Side-chain changes in a nanobody modelled against a braconid chemosensory protein

The target was a chemosensory protein from a wasp of the family Braconidae: MKYYGVIVIGIVFAAVSCEELYSDKYDVLNVEEVLAHDELRDTYYNCFMDRGPCAEDADYWKGNFPEAVVTNCRKCTEWQKVAFDKIADWYSSHQPDNWNSLIDKMLQEAKARNIEDRK

The starting binder was a nanobody (VHH) of 124 residues: QVQLVESGGGLVQAGDSLRLACAASGITSRIKKMGWFRQAPGKEREYIARIKVSDGETYYADSVKGRYTISRDNAKNTAYLQMNSLKPEDTANYYCAAQVPIYPGSIFFVYLYWGQGTQVTVSS

Predicted structure:
Amino acid sequence: MKYYGVIVIGIVFAAVSCEELYSDKYDVLNVEEVLAHDELRDTYYNCFMDRGPCAEDADYWKGNFPEAVVTNCRKCTEWQKVAFDKIADWYSSHQPDNWNSLIDKMLQEAKARNIEDRK
Amino acid sequence: QVQLVESGGGLVQAGDSLRLACAASGITSRIKKMGWFRQAPGKEREYIARIKVSDGETYYADSVKGRYTISRDNAKNTAYLQMNSLKPEDTANYYCAAQVPIYPGSIFFVYLYWGQGTQVTVSS
């Protein structure tokens, strides 16, 4: 008498959803340290506002942050969601006028590039 | 769309108490948080307290923690700031602000609406 093991095909193979996420190349930045140092923080802000030069990481995010804002960070890594939450908390509390200006600029850029999908 | 009016400022002595009020009108259903800021002469504006509309969760800056209490009357759309044990360094113009999402469901909020401010002066 022989028993055959039958693999129960009742486990839905959860396809690893490879939604194209933003690059994690810069997910090593010490966001708290940047926010704590006025000159470095303001260098990033001025880059985003077209008022100063952009380092490589700032240039990457300047190009992608408009989409992140209007899509509610759909393509963000978990590290990036935490980082943007820290940045938003700091600016909205300490420099609300500068935060409003940045957000307005990001919305304008997303509109100009026809990026208005908020899924 | 939202208007905010502060009241309750004035001149008091060190150790006294004051209660500020911030009455919101207009499309107040958009408001997620109501916050209090202050600006002393020659200083940058300081974020001091806020209350979440949805659940009443509070935040206080270290400079006022234990002395100030923020609360809200949902029926009146009014936030209150109870200020106890006032010190001369609490002298400032006090501003109420309302935080709204940039669009429905957004995790990005802005303090878009601001009151005119109410002066608090604490003499020694």

The site on the target was mostly helical. It included nonpolar residues such as F65, V69, V70, F84, W99 and I103, polar and charged ones such as K81, D85, S92, N100 and D104, and the loop residues N72 and C73. Residues are numbered sequentially along each chain, not by an antibody scheme. All structures and binding changes described here were computed, and none was observed in an experiment. The starting nanobody could not be placed on the target with confidence. Each candidate was made from the best design so far and compared with it.

The first candidate combined I107Y and V110F, both in the nanobody's CDR3 loop, and was predicted to bind better. It took up a defined pose, with F110 lying against the target's A88, S92 and W99 and forming a backbone hydrogen bond to W99. Y107 made a backbone hydrogen bond to the target's N72. A phenyl ring can cover more of a tryptophan and its small neighbours than valine can, but this candidate did not separate the effects of the two changes. Both were carried forward.

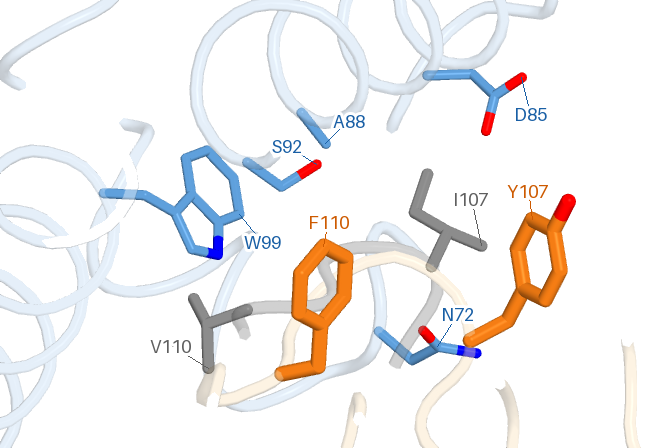
V110F and I107Y near target N72, D85, A88, S92 and W99, with the old binder laid onto the new pose, old side chains in gray, new ones in orange and target residues in blue. Here and below, any dashes link polar atoms that lie close in one sampled model; the text counts only contacts that most of the models share.

Y107R left predicted affinity about the same. The arginine preserved the backbone hydrogen bond to the target's N72 and added a salt bridge with D85, while the binder's neighbouring F108 stopped packing against N72. The charge pair brought no net benefit, perhaps because exposed charges are already well solvated by water. Y107 was retained.

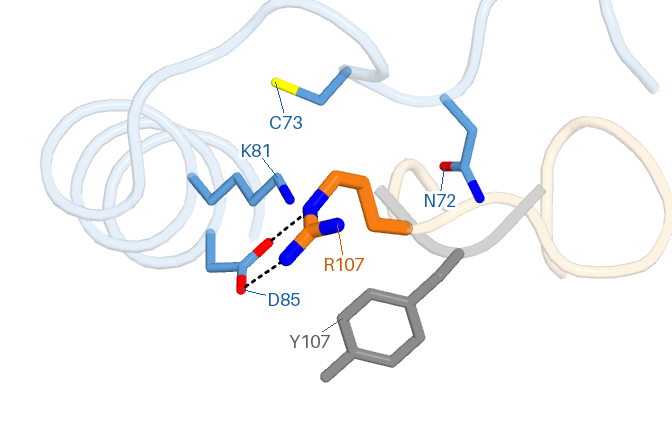
Y107R beside target N72, C73, K81 and D85.

With F110G, the nanobody was predicted to bind far more weakly. Glycine removed the ring that had covered the target's A88, S92 and W99, and the complex no longer had a reliable pose. Lost packing and a more flexible backbone could both have contributed. The change was discarded.

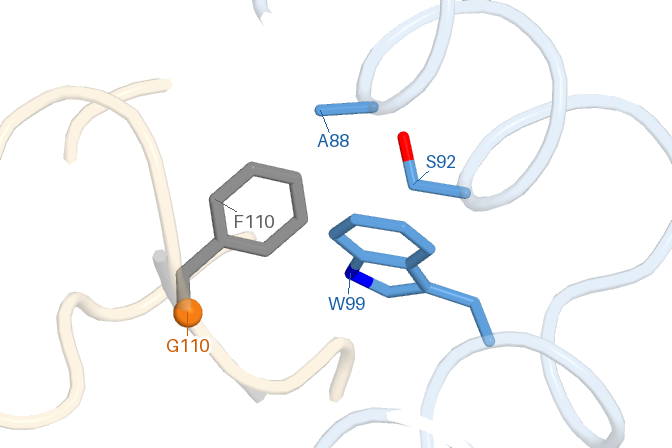
F110G beside target A88, S92 and W99.

The next candidate paired Y103H with F110L in CDR3 and was a poorer predicted binder. Y103 had rested on the target's V70 and hydrogen-bonded to the backbone of V69, V70 and N72, while F110 had occupied the patch beside W99. With the smaller histidine and the non-aromatic leucine in their places, the pose became uncertain. The loss could not be assigned to either change alone, and neither was kept.

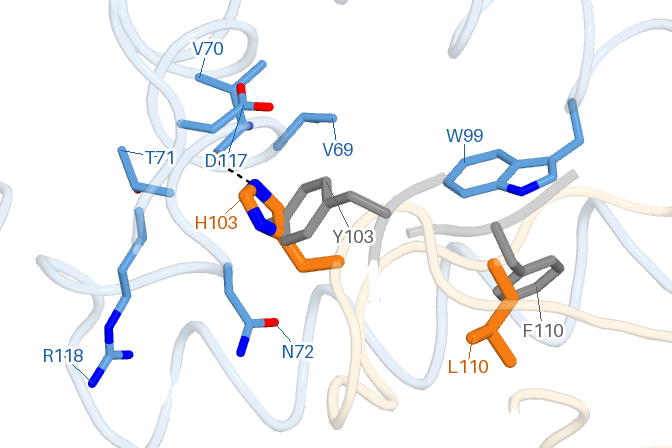
Y103H and F110L with target V69, V70, T71, N72, W99, D117 and R118.

Predicted affinity fell sharply with L112G. This CDR3 leucine had packed against the target's S92 and P96, with its backbone hydrogen-bonded to N100, and the glycine variant could not be positioned reliably. A nonpolar side chain lying against the proline ring probably helped to hold this end of the loop in place. L112 stayed.

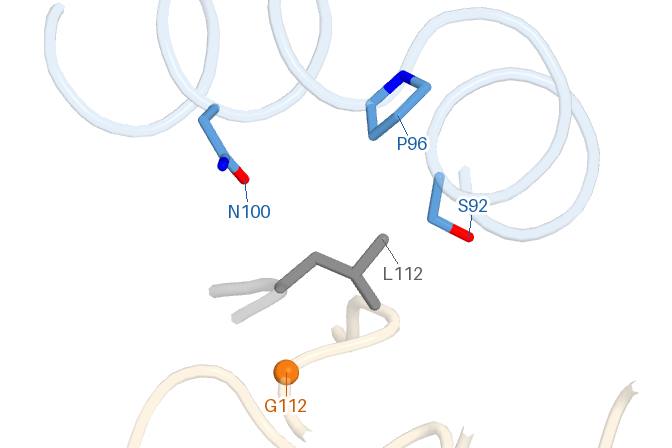
L112G near target S92, P96 and N100.

Y111A, one position earlier in the loop, was predicted to bind about as well as the best design so far. The tyrosine had contacted the target's N100, I103 and D104 and made a hydrogen bond to D104, whereas alanine only grazed N100. Elsewhere, binder I102 gained contact with target I103, while binder F108 and W114 lost their packing with target N72 and D97, respectively. Despite its contacts, the tyrosine appeared to be dispensable, though the alanine offered no advantage and was not adopted.

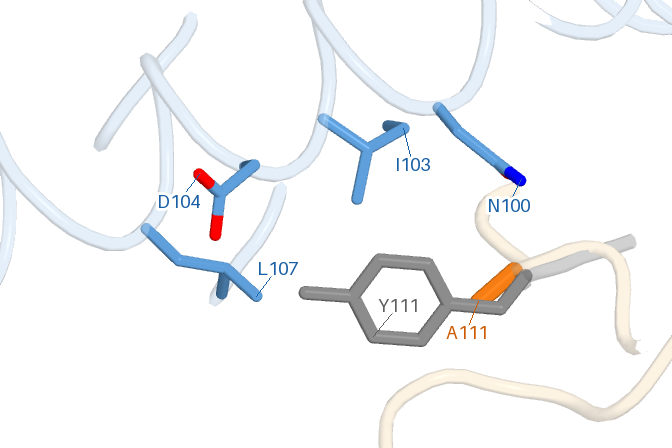
Y111A with target N100, I103, D104 and L107.

The candidate carrying S106Y in CDR3 was predicted to bind more tightly. Serine had scarcely reached the target's N72, but tyrosine packed against it, plausibly because a broad ring can cover an asparagine that a short side chain leaves exposed. The binder's F109 also gained contact with target W99, and its Y103 lost contact with target V70, so the benefit may not have been purely local. This became the best design so far.

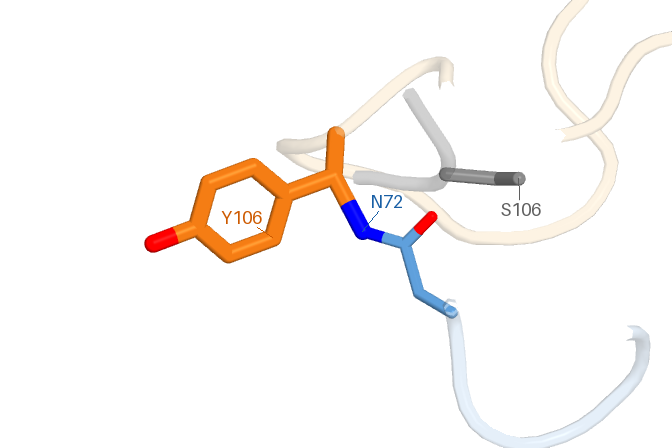
S106Y next to target N72.

Y103V increased predicted affinity further. By this stage the binder's tyrosine lay against the target's N72, D117 and R118. Valine kept the N72 contact and packed against V70 in place of the two charged residues. A compact, branched side chain seemed a better match for the nonpolar V70, and the change was carried forward.

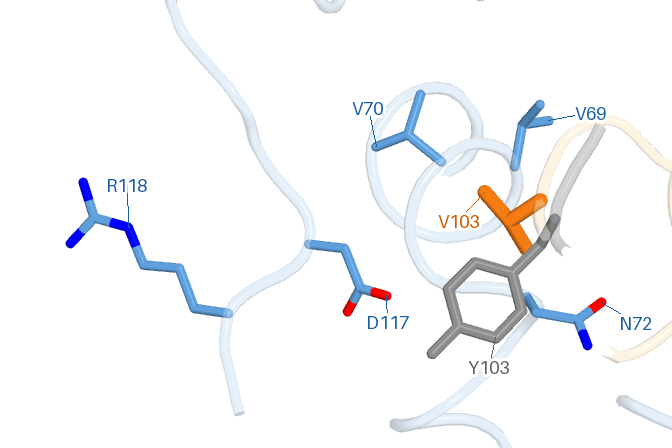
Y103V among target V69, V70, N72, D117 and R118.

F108R, also in CDR3, gave a better predicted binder. Phenylalanine had contacted the target's N72, C73 and K81 and made a backbone hydrogen bond to N72. Arginine gave up N72, stayed against C73 and K81, hydrogen-bonded to the K81 backbone, and reached D85 to form a salt bridge. Its flexible chain may have fitted this partly polar surface better than a rigid ring, although the contacts did not show how much the charge mattered. R108 was kept.

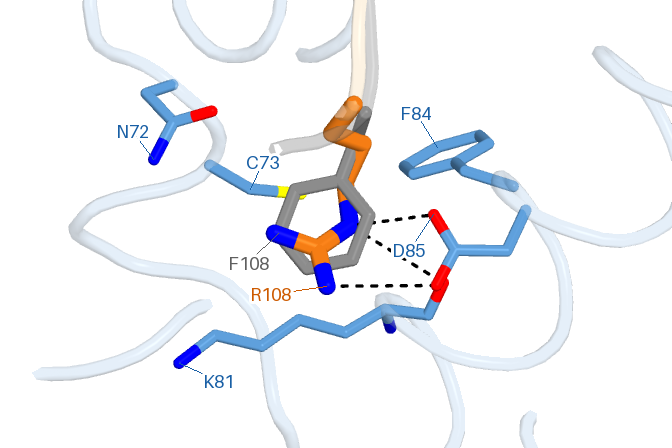
F108R with target N72, C73, K81, F84 and D85.

V103Y returned tyrosine to position 103, and the resulting candidate was predicted to bind worse. Valine had been touching the target's V70, T71 and N72, of which tyrosine retained only V70. The binder's Y106 gained packing with target T71 and a hydrogen bond to D117, and its Y107 gained a backbone hydrogen bond to N72, but these evidently did not compensate. Valine had now been preferred to tyrosine in two backgrounds, and it remained.

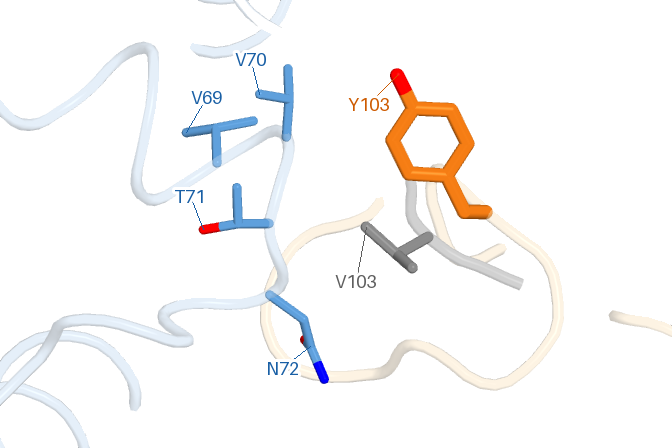
V103Y beside target V69, V70, T71 and N72.

R108I made no appreciable difference to predicted binding. The salt bridge with the target's D85 and the hydrogen bond to the K81 backbone disappeared. Isoleucine instead packed against C73, K81 and F84 and made a backbone hydrogen bond to N72, while binder Y106 exchanged its packing on N72 for a backbone hydrogen bond. The salt bridge was therefore not essential, and nonpolar contact seemed able to replace it. The best design so far kept R108.

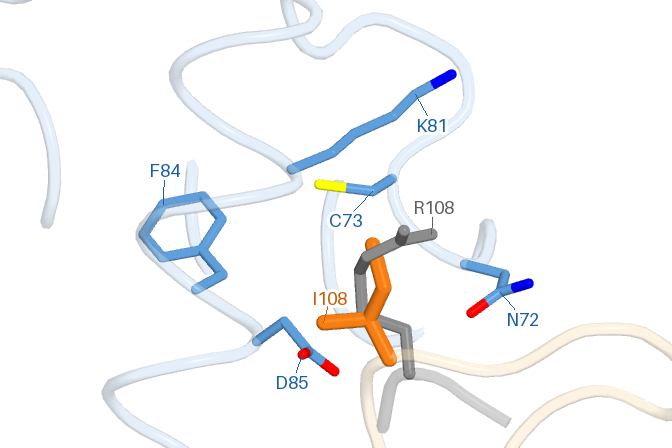
R108I with target N72, C73, K81, F84 and D85.

The L112A candidate was predicted to bind much worse. Where leucine had met the target's S92 and P96 and made its backbone hydrogen bond to N100, alanine left the nanobody without a well-defined pose. Because alanine lacks the unusual backbone freedom of glycine, the two results together pointed to the missing side-chain bulk as the likely cause. The change was rejected.

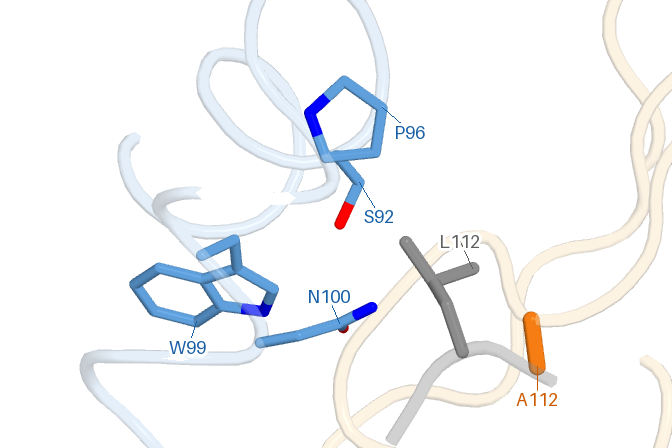
L112A near target S92, P96, W99 and N100.

K52R in CDR2 and L112I in CDR3 were introduced together, and predicted affinity increased. Neither lysine nor arginine at position 52 made a persistent contact with the target. I112 kept the leucine's contacts with target S92, P96 and N100 and also reached W99. That added packing was a plausible source of the gain, but neither change was tested alone, so an indirect effect of R52 remained possible. Both were carried forward.

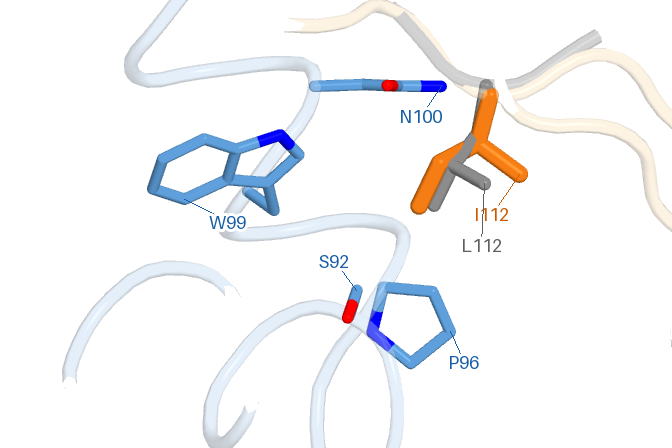
L112I with target S92, P96, W99 and N100.

F109L produced a far poorer predicted binder. This CDR3 phenylalanine had sat in a largely hydrophobic cluster formed by the target's F65, A68, V69, C73, F84 and W99. Leucine kept only V69 and picked up target L107, which the binder's I102 ceased to touch. Hydrophobicity alone was apparently insufficient, and the size and flat shape of the ring probably suited the surrounding aromatic residues. F109 was retained.

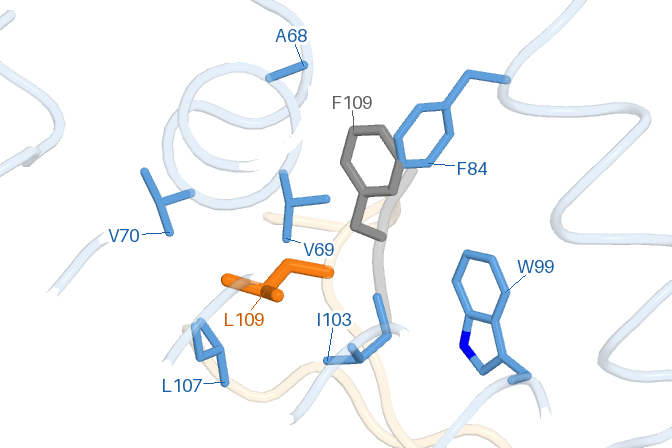
F109L among target A68, V69, V70, F84, W99, I103 and L107.

With Y111H, predicted affinity was essentially unchanged. Histidine maintained the contact with the target's N100 and the hydrogen bond to D104 but no longer packed against I103 or D104, and the binder's F109 gained contact with target I103. As with alanine, a neighbour took up I103, which may explain the tolerance at this position. Y111 was left in place.

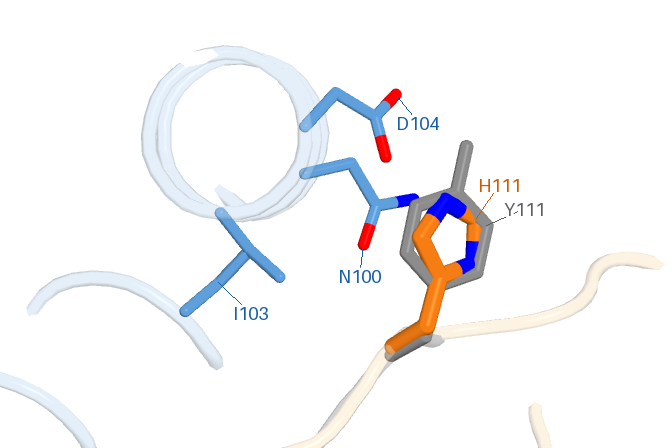
Y111H beside target N100, I103 and D104.

The best design overall was the candidate that added K52R and L112I, and it also carried Y103V, S106Y, I107Y, F108R and V110F. It was predicted to bind far better than the starting nanobody, with a confidently modelled interface.

Its sequence was: QVQLVESGGGLVQAGDSLRLACAASGITSRIKKMGWFRQAPGKEREYIARIRVSDGETYYADSVKGRYTISRDNAKNTAYLQMNSLKPEDTANYYCAAQVPIVPGYYRFFYIYWGQGTQVTVSS

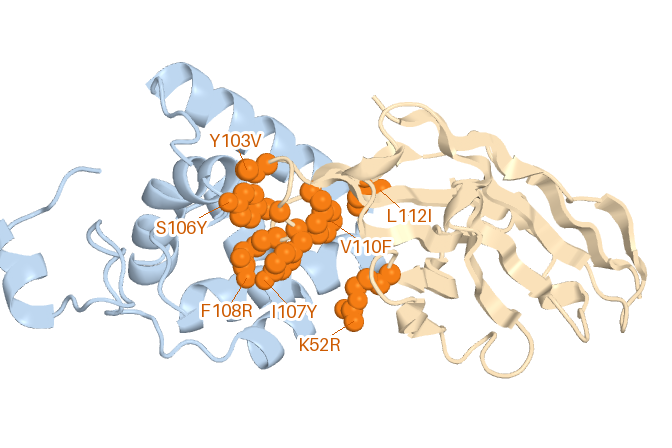
The whole final complex, with the target in pale blue, the binder in pale orange and side chains that differ from the start as orange spheres.

CDR3 supplied most of the final interface, including I102 against the target's V69, I103 and L107. In the framework, binder F37 and W114 met target P96, Y47 met S93, and R45 formed a salt bridge with D97. None of these positions was varied.

For this target, the predictions favored three nonpolar anchors in CDR3: phenylalanine at 109 in the cluster around target F65, F84 and W99, phenylalanine at 110 against A88, S92 and W99, and a bulky aliphatic residue, leucine or isoleucine, at 112 against S92 and P96. Near the target's V70 and N72, they favored valine over tyrosine at binder position 103 and tyrosine over serine at 106. Position 108 did better with arginine than with phenylalanine and accepted isoleucine about equally, while 107 and 111 tolerated the replacements tried. Salt bridges to the target's D85 offered no clear advantage in themselves. The changes most strongly disfavored were those that shrank an anchor: leucine at 109, glycine at 110, and glycine or alanine at 112.